The target is a cold-shock protein from Gammaproteobacteria: MERLTGKVKWFNDAKGLGFIKREEDSDVFVHYKSIACDGHKTLRKGQAVSFCLSDTDFGLQAIEVQIEKEAQLAASVSH

The starting binder is a nanobody, numbered sequentially along its chain: EVQLVESGGGVVQPGGSLRLSCVASRIIVSEHFIAWYRQTPGNQRDWLATILPEGETVYADSVKGRFTVSRDNAKNTVYLQMNSLRPEDTALYYCRDLSSPYWGQGTLVTVSS

The two are predicted to dock like this:
Amino acid sequence: MERLTGKVKWFNDAKGLGFIKREEDSDVFVHYKSIACDGHKTLRKGQAVSFCLSDTDFGLQAIEVQIEKEAQLAASVSH
Amino acid sequence: EVQLVESGGGVVQPGGSLRLSCVASRIIVSEHFIAWYRQTPGNQRDWLATILPEGETVYADSVKGRFTVSRDNAKNTVYLQMNSLRPEDTALYYCRDLSSPYWGQGTLVTVSS
């Protein structure tokens, strides 16, 4: 399962849904239940994220969405 | 249950315009996120645009500037105005409520001379 990267285009906390922008592909839907964190599952516009794609009844969406820091992402790439 | 019915598709020449309609039942369109998608054979549905409850619109880069979403609350209808159409816009077009797994039959747009 390939992990991809993107940035949150927009996310509505009250409804728990939004979209993630990818550099060279169509934007992908994200639901709050697919955010991989313990507490309140939310995203904010502009956050760098990593995720996998899943084809669901809601169409193509991001799953296992993780919020990335720029420094953390850079360290991973330099390996 | 939630139903959204797409209409307004047809055949249009390159450079032409077309307006699609999305009539909703069982929901009030001004209280939901209503999105437009399109699909070509053998491919997944691509997101095009969303209109938010407060009326803000967000577009995919591929259609920004050419497509406009609007809403008529009295008719419980969302529209997609498509201008400067290209052969690449040929697809089956869908509208959906982002909080629902419902997908309608879509409306076919063919851009060809």

None of these binders has been made or tested; all structures and binding outcomes are computed predictions.

## Round 1: S100A

S100A in CDR3, compared with the starting design, is predicted to preserve affinity for the target. Serine and alanine both only graze the target's F58, which suggests that the hydroxyl contributes little. Elsewhere, binder L52 gains contact with target W10, but the starting design remains the running best.

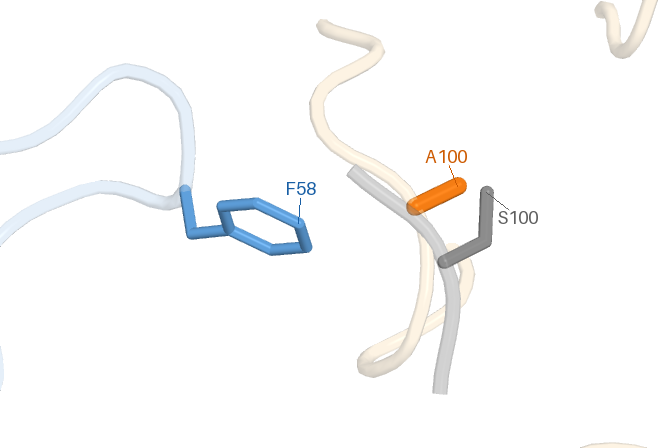
S100A beside target F58, with the old side chain in gray, the new one in orange and the target's residues in blue. Dashes in these pictures mark polar contacts in a single prediction; the discussion ignores those that don't recur across predictions.

## Round 2: L98N

Consider L98N in CDR3, which is predicted to worsen binding. The leucine rests against L17 and F19 on the target's strands, whereas the asparagine variant cannot be placed reliably. A polar amide probably suits this hydrophobic patch poorly, and leucine stays.

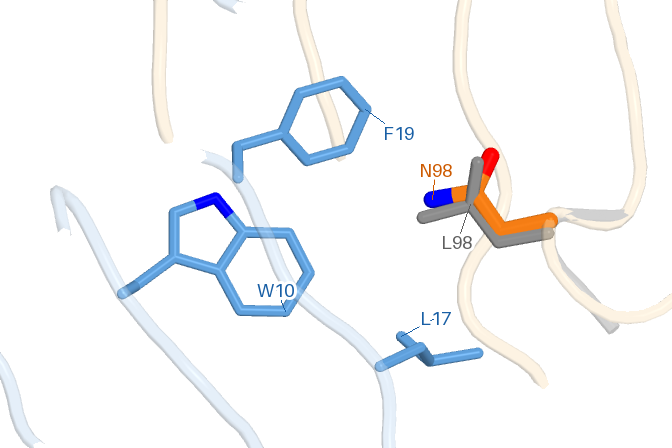
L98N, overlaid on the earlier design's pose, with target W10, L17 and F19.

## Round 3: S99R

Following S99R in CDR3, the modelled complex is about equally stable. Where serine brushes target F58, arginine lies against target L17 and hydrogen-bonds to the backbone of target K15. Binder L52 also meets target W10. The added contacts bring no clear benefit, perhaps because ordering a flexible side chain has a cost, and the change is dropped.

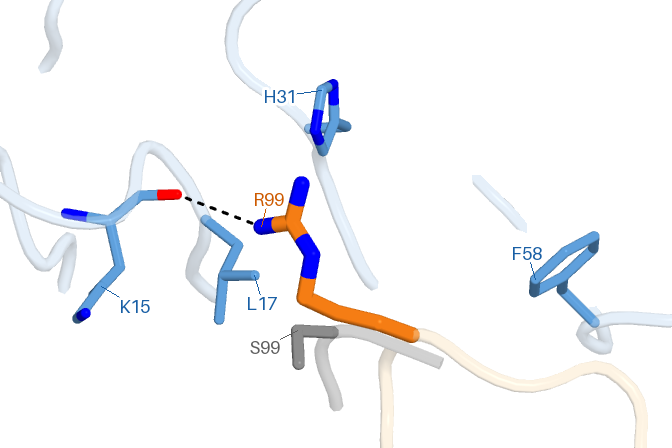
S99R with target K15, L17, H31 and F58.

## Round 4: V58F

The V58F variant, altered in CDR2, is assessed here, and its predicted binding is stronger than that of the running best. Valine touches the target's K9 and W10. Phenylalanine engages W10 alone, and binder L52 joins it there. A flat ring plausibly matches the tryptophan better than a small branched side chain does. V58F is carried forward, so each chain now has its own F58.

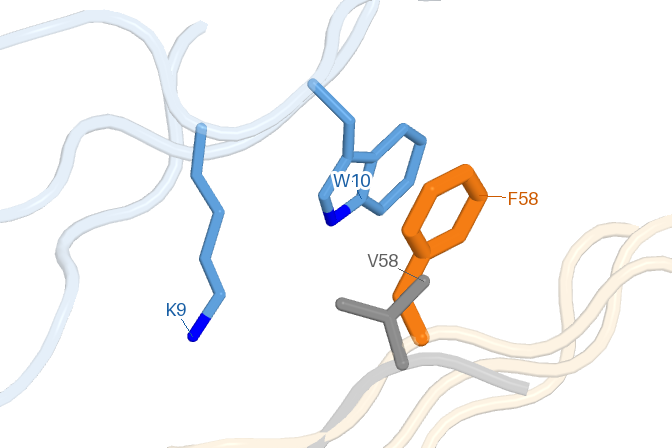
V58F with target K9 and W10.

## Round 5: R96W, L98N and P101K

I'd call the CDR3 combination of R96W, L98N and P101K a heavy loser for predicted binding. In the running best, R96 lies against target F58, L98 against target L17, F19 and F29, and P101 against target D57 and F58. The variant has no dependable binding geometry and is discarded. L98N is unfavorable alone, but each change's share here is unknown.

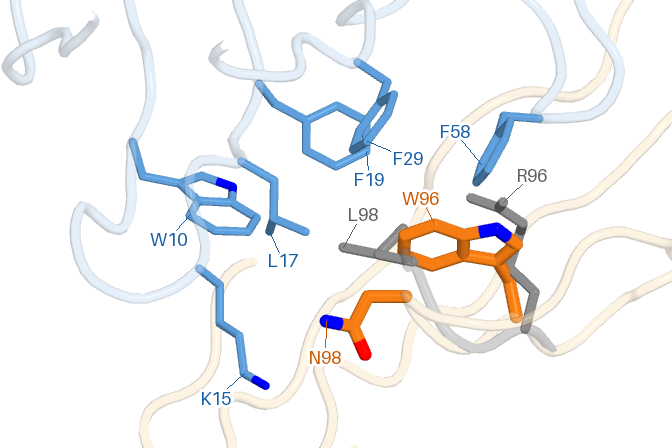
L98N and R96W, overlaid on the earlier design's pose, with target W10, K15, L17, F19, F29 and F58.

## Round 6: L52E

L52E in CDR2, compared with the running best, is predicted to enhance affinity. Leucine's contact with target W10 gives way to a hydrogen bond between glutamate and target N12. A carboxylate is a good acceptor for an asparagine amide, so polar chemistry may suit this edge of the aromatic patch. L52E is kept.

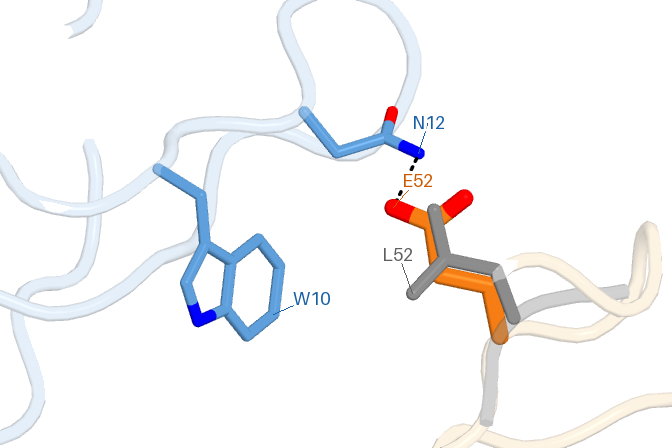
L52E with target W10 and N12.

## Round 7: E52K

Consider E52K at the same position, which is expected to worsen binding greatly. Lysine only skims target N12, and the hydrogen bond disappears. Further away, binder D46 loses contact with target S26, binder D61 its salt bridge to target K9, and binder R96 its hydrogen bond to the backbone of target F58. Replacing an acceptor with a positively charged donor seems to unsettle the wider interface. Glutamate stays.

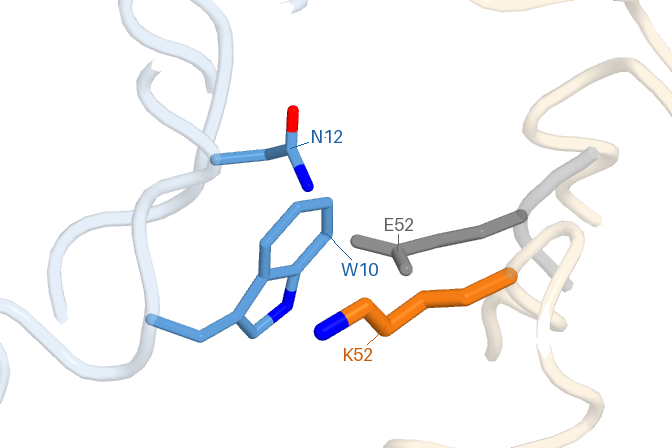
E52K with target W10 and N12.

## Round 8: S100R

Following S100R in CDR3, the complex is predicted to be about as stable as before. Arginine, like serine and alanine, scarcely reaches target F58, although binder R96 now settles against that ring. Position 100 appears too peripheral for size to matter much, and the running best is unchanged.

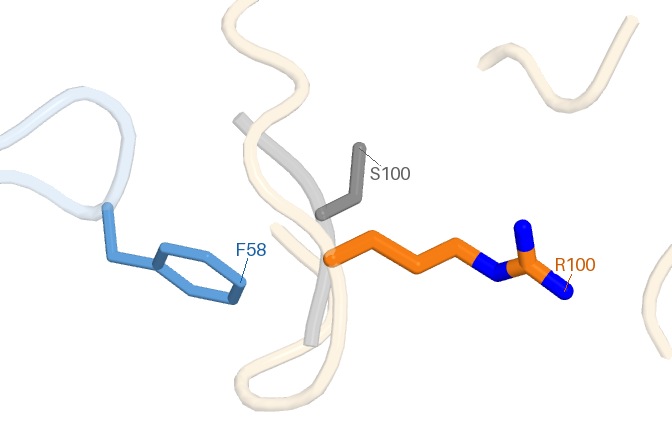
S100R beside target F58.

## Round 9: L98S

For the L98S variant in CDR3, computed binding is far weaker than that of the running best. Leucine sits against target F19 and F29, while serine leaves the binder without a trustworthy placement. Together with the asparagine result, this points to a need for nonpolar bulk over those rings. Leucine is retained.

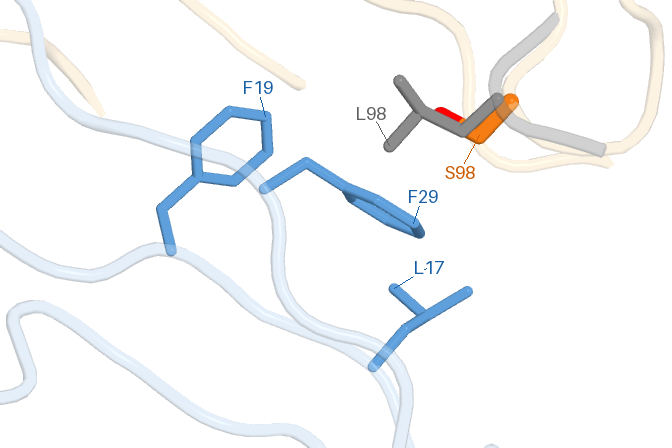
L98S, overlaid on the earlier design's pose, with target L17, F19 and F29.

## Round 10: F58M

I'd call F58M in the binder's CDR2 a loser for predicted binding. Both side chains lie against target W10, so the contacts alone do not explain the difference. Flexible methionine may make a poorer partner for tryptophan than a rigid ring does, and the change is set aside.

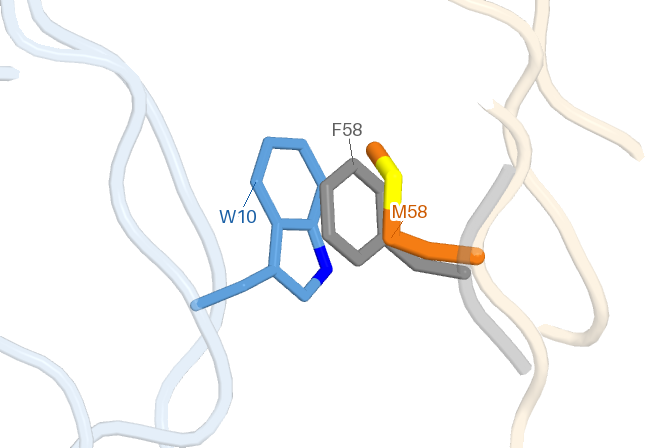
F58M beside target W10.

## Round 11: F33N, T50S and S100E

The combination of F33N, T50S and S100E, compared with the running best, is predicted to enhance affinity. In CDR1, F33 contacts target W10, N12, K15 and L17, of which N33 keeps only L17. In CDR2, S50 touches target W10 as threonine does, and in CDR3, E100 stays at the fringe of target F58.

Elsewhere, the backbone of binder E31 gains a hydrogen bond to target K15, and binder E54 gains one to target N12. Binder R96 trades its hydrogen bond to the backbone of target F58 for packing against that residue. Smaller side chains may let neighboring polar groups approach the target, but no single change can be credited. All three are carried forward.

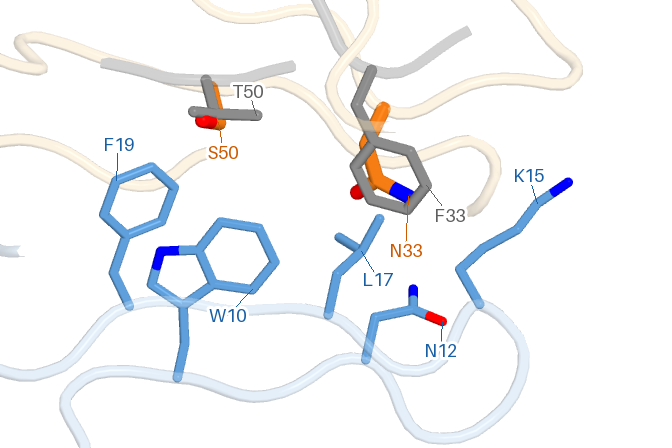
F33N and T50S with target W10, N12, K15, L17 and F19.

## Round 12: P53N, F58Y and P101F

Consider P53N and F58Y in CDR2 with P101F in CDR3, which together are predicted to worsen binding sharply. Beforehand, P53 grazes target N12 and K15, binder F58 meets target W10, and P101 fits against target D57 and F58. Afterward, the pose is too uncertain to read new contacts or assign blame. None of the changes is kept.

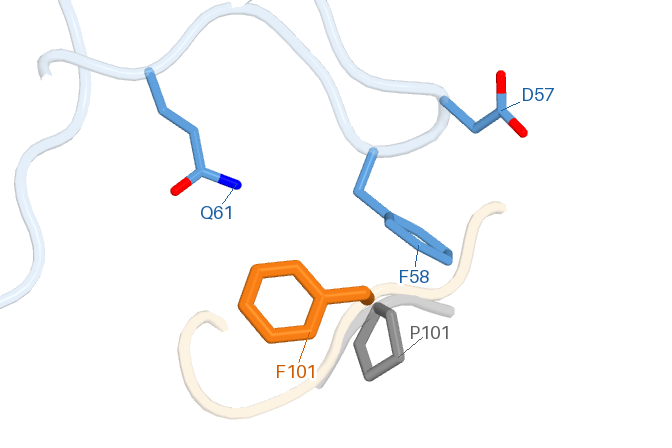
P101F with target D57, F58 and Q61.

## Round 13: F58Y

Following F58Y alone in the binder's CDR2, the modelled complex is about equally stable. Tyrosine keeps the contact with target W10, and its hydroxyl seems neither to help nor to hinder. The previous round's loss therefore more likely involves the proline replacements. Phenylalanine remains in the running best.

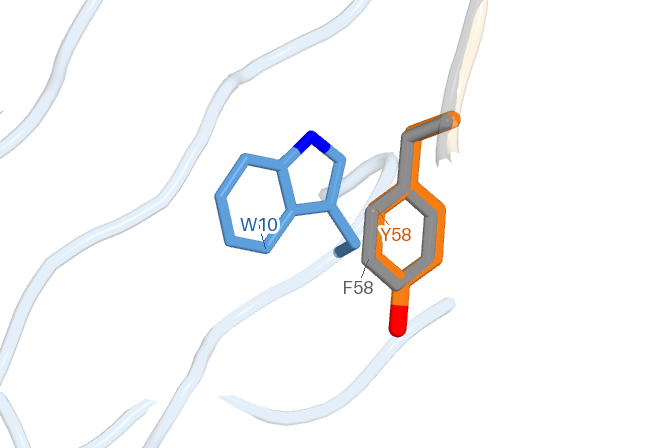
F58Y beside target W10.

## Round 14: P101Y

The P101Y variant in CDR3 is assessed next, and its predicted binding is weaker than that of the running best. Proline touches both D57 and F58 in a target loop. Tyrosine keeps only F58, and binder R96 loses its own contact with that residue. The larger side chain may disturb a close local fit, and it is not adopted.

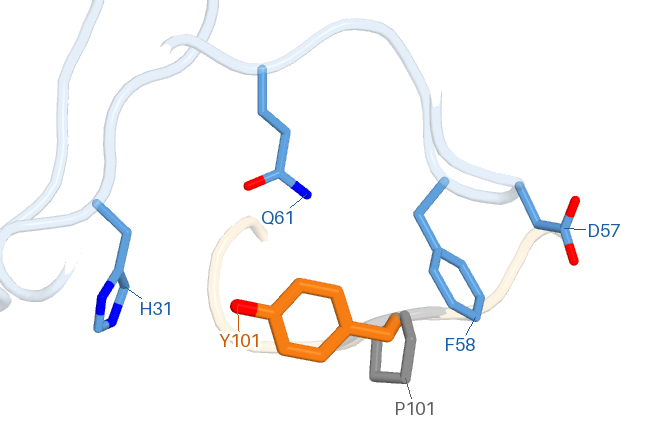
P101Y with target H31, D57, F58 and Q61.

## Round 15: P101G

I'd call P101G a major loser for computed binding. Glycine removes the ring that rests on target D57 and F58, and no reliable pose emerges. Since tyrosine also falls short, proline probably offers a compact contact surface, a restraint on the CDR3 backbone, or both. It stays.

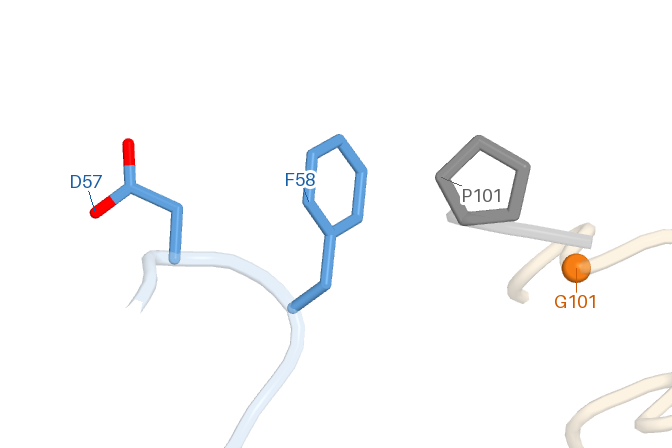
P101G with target D57 and F58.

## Round 16: R96S

R96S in CDR3, compared with the running best, is predicted to reduce affinity greatly. Arginine lies against target F58, whereas the serine variant cannot be positioned with confidence. Arginine's long chain and flat, cationic tip can both suit an aromatic ring, and serine presumably replaces neither. R96 is retained.

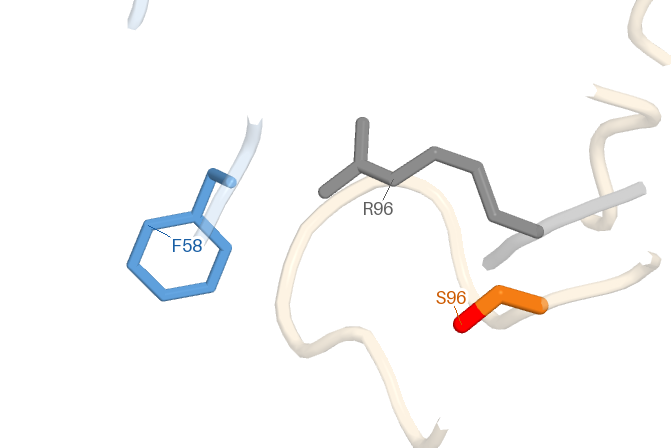
R96S beside target F58.

## Round 17: F58Y, R96K and S99V

Consider F58Y in CDR2 with R96K and S99V in CDR3, a set expected to make binding much worse. Y58 still meets target W10, but K96 only brushes target F58. V99 adds glancing contacts with target F29 and H31 to those serine makes with L17 and F58.

The hydrogen bonds from binder E31 and E54 to target K15 and N12 vanish, as does binder S50's contact with target W10. Because F58Y alone is about neutral, suspicion falls on the CDR3 changes, which this round cannot separate. The set is dropped.

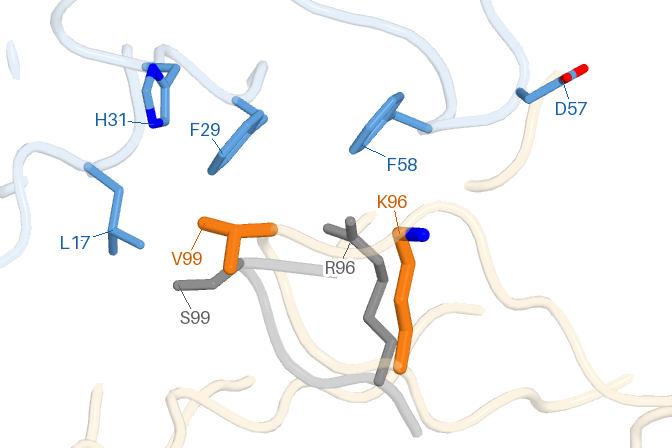
S99V and R96K with target L17, F29, H31, D57 and F58.

## Round 18: F58H

Following F58H in the binder's CDR2, the predicted complex is more stable. Histidine preserves the contact with target W10, and binder E52 now touches W10 as well. The smaller, more polar ring may keep a flat face for the tryptophan while accommodating the glutamate better. F58H joins the running best.

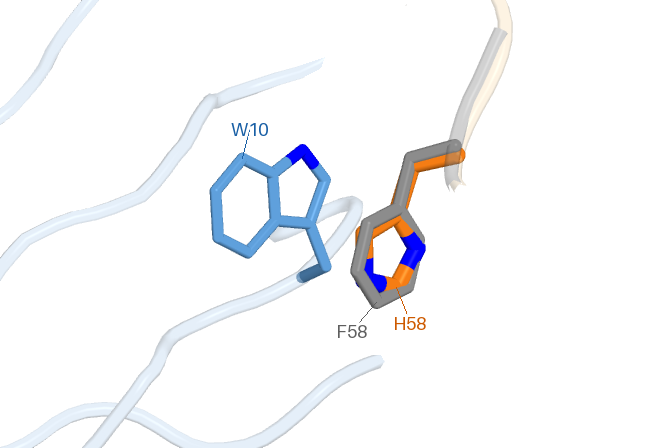
F58H beside target W10.

## Round 19: E52M, R96H and L98F

For the variant with E52M in CDR2 and R96H and L98F in CDR3, predicted binding is far weaker than that of the running best. M52 still touches target W10 and N12 but lacks the hydrogen bond to N12. H96 bonds to the backbone of target F58 in place of arginine's packing, and binder W103 loses contact with that residue. F98 keeps target F19 and F29 but gives up W10 and L17. Any of these losses could matter, and the changes are discarded.

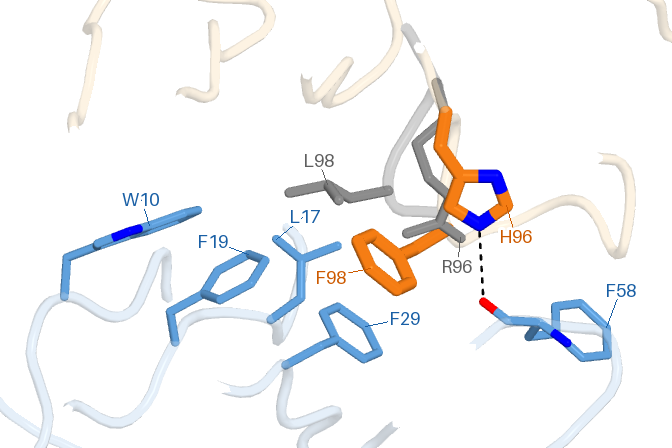
L98F and R96H with target W10, L17, F19, F29 and F58.

## What the predictions favor

The overall best design carries F33N, T50S, L52E, V58H and S100E, and is predicted to bind far better than the start, with a confidently modelled interface: EVQLVESGGGVVQPGGSLRLSCVASRIIVSEHNIAWYRQTPGNQRDWLASIEPEGETHYADSVKGRFTVSRDNAKNTVYLQMNSLRPEDTALYYCRDLSEPYWGQGTLVTVSS

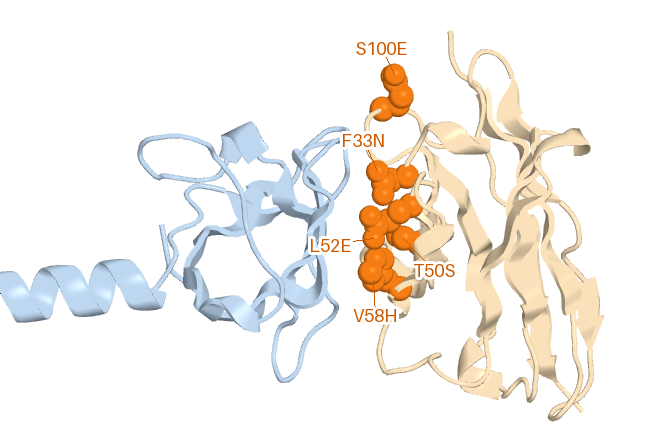
The whole final complex, with the target in pale blue, the binder in pale orange and the side chains that differ from the start as orange spheres.

The predictions favor a binder that covers the target's exposed aromatic residues and makes polar bonds around them. Over target W10, L17, F19 and F29, they favor leucine at binder position 98. Against W10 they also favor a ring at binder position 58, where histidine does best, phenylalanine and tyrosine are comparable, and valine and methionine fall short. At the target's D57 and F58 loop, they favor the binder's long R96 and compact P101.

At the polar edge, glutamate is preferred at binder position 52, where it accepts a hydrogen bond from target N12. Binder N33, S50 and E100 are supported only as a group. The framework also takes part, though it is never varied: W47 lies on the target's aromatic patch, W103 meets target D57 and F58, D46 bonds to target S26, and D61 pairs with target K9 and K21.

Single changes at binder positions 99 and 100 make little predicted difference. The choices to avoid are small polar residues at 98, serine at 96, lysine at 52, and glycine or a bulky ring in place of proline at 101.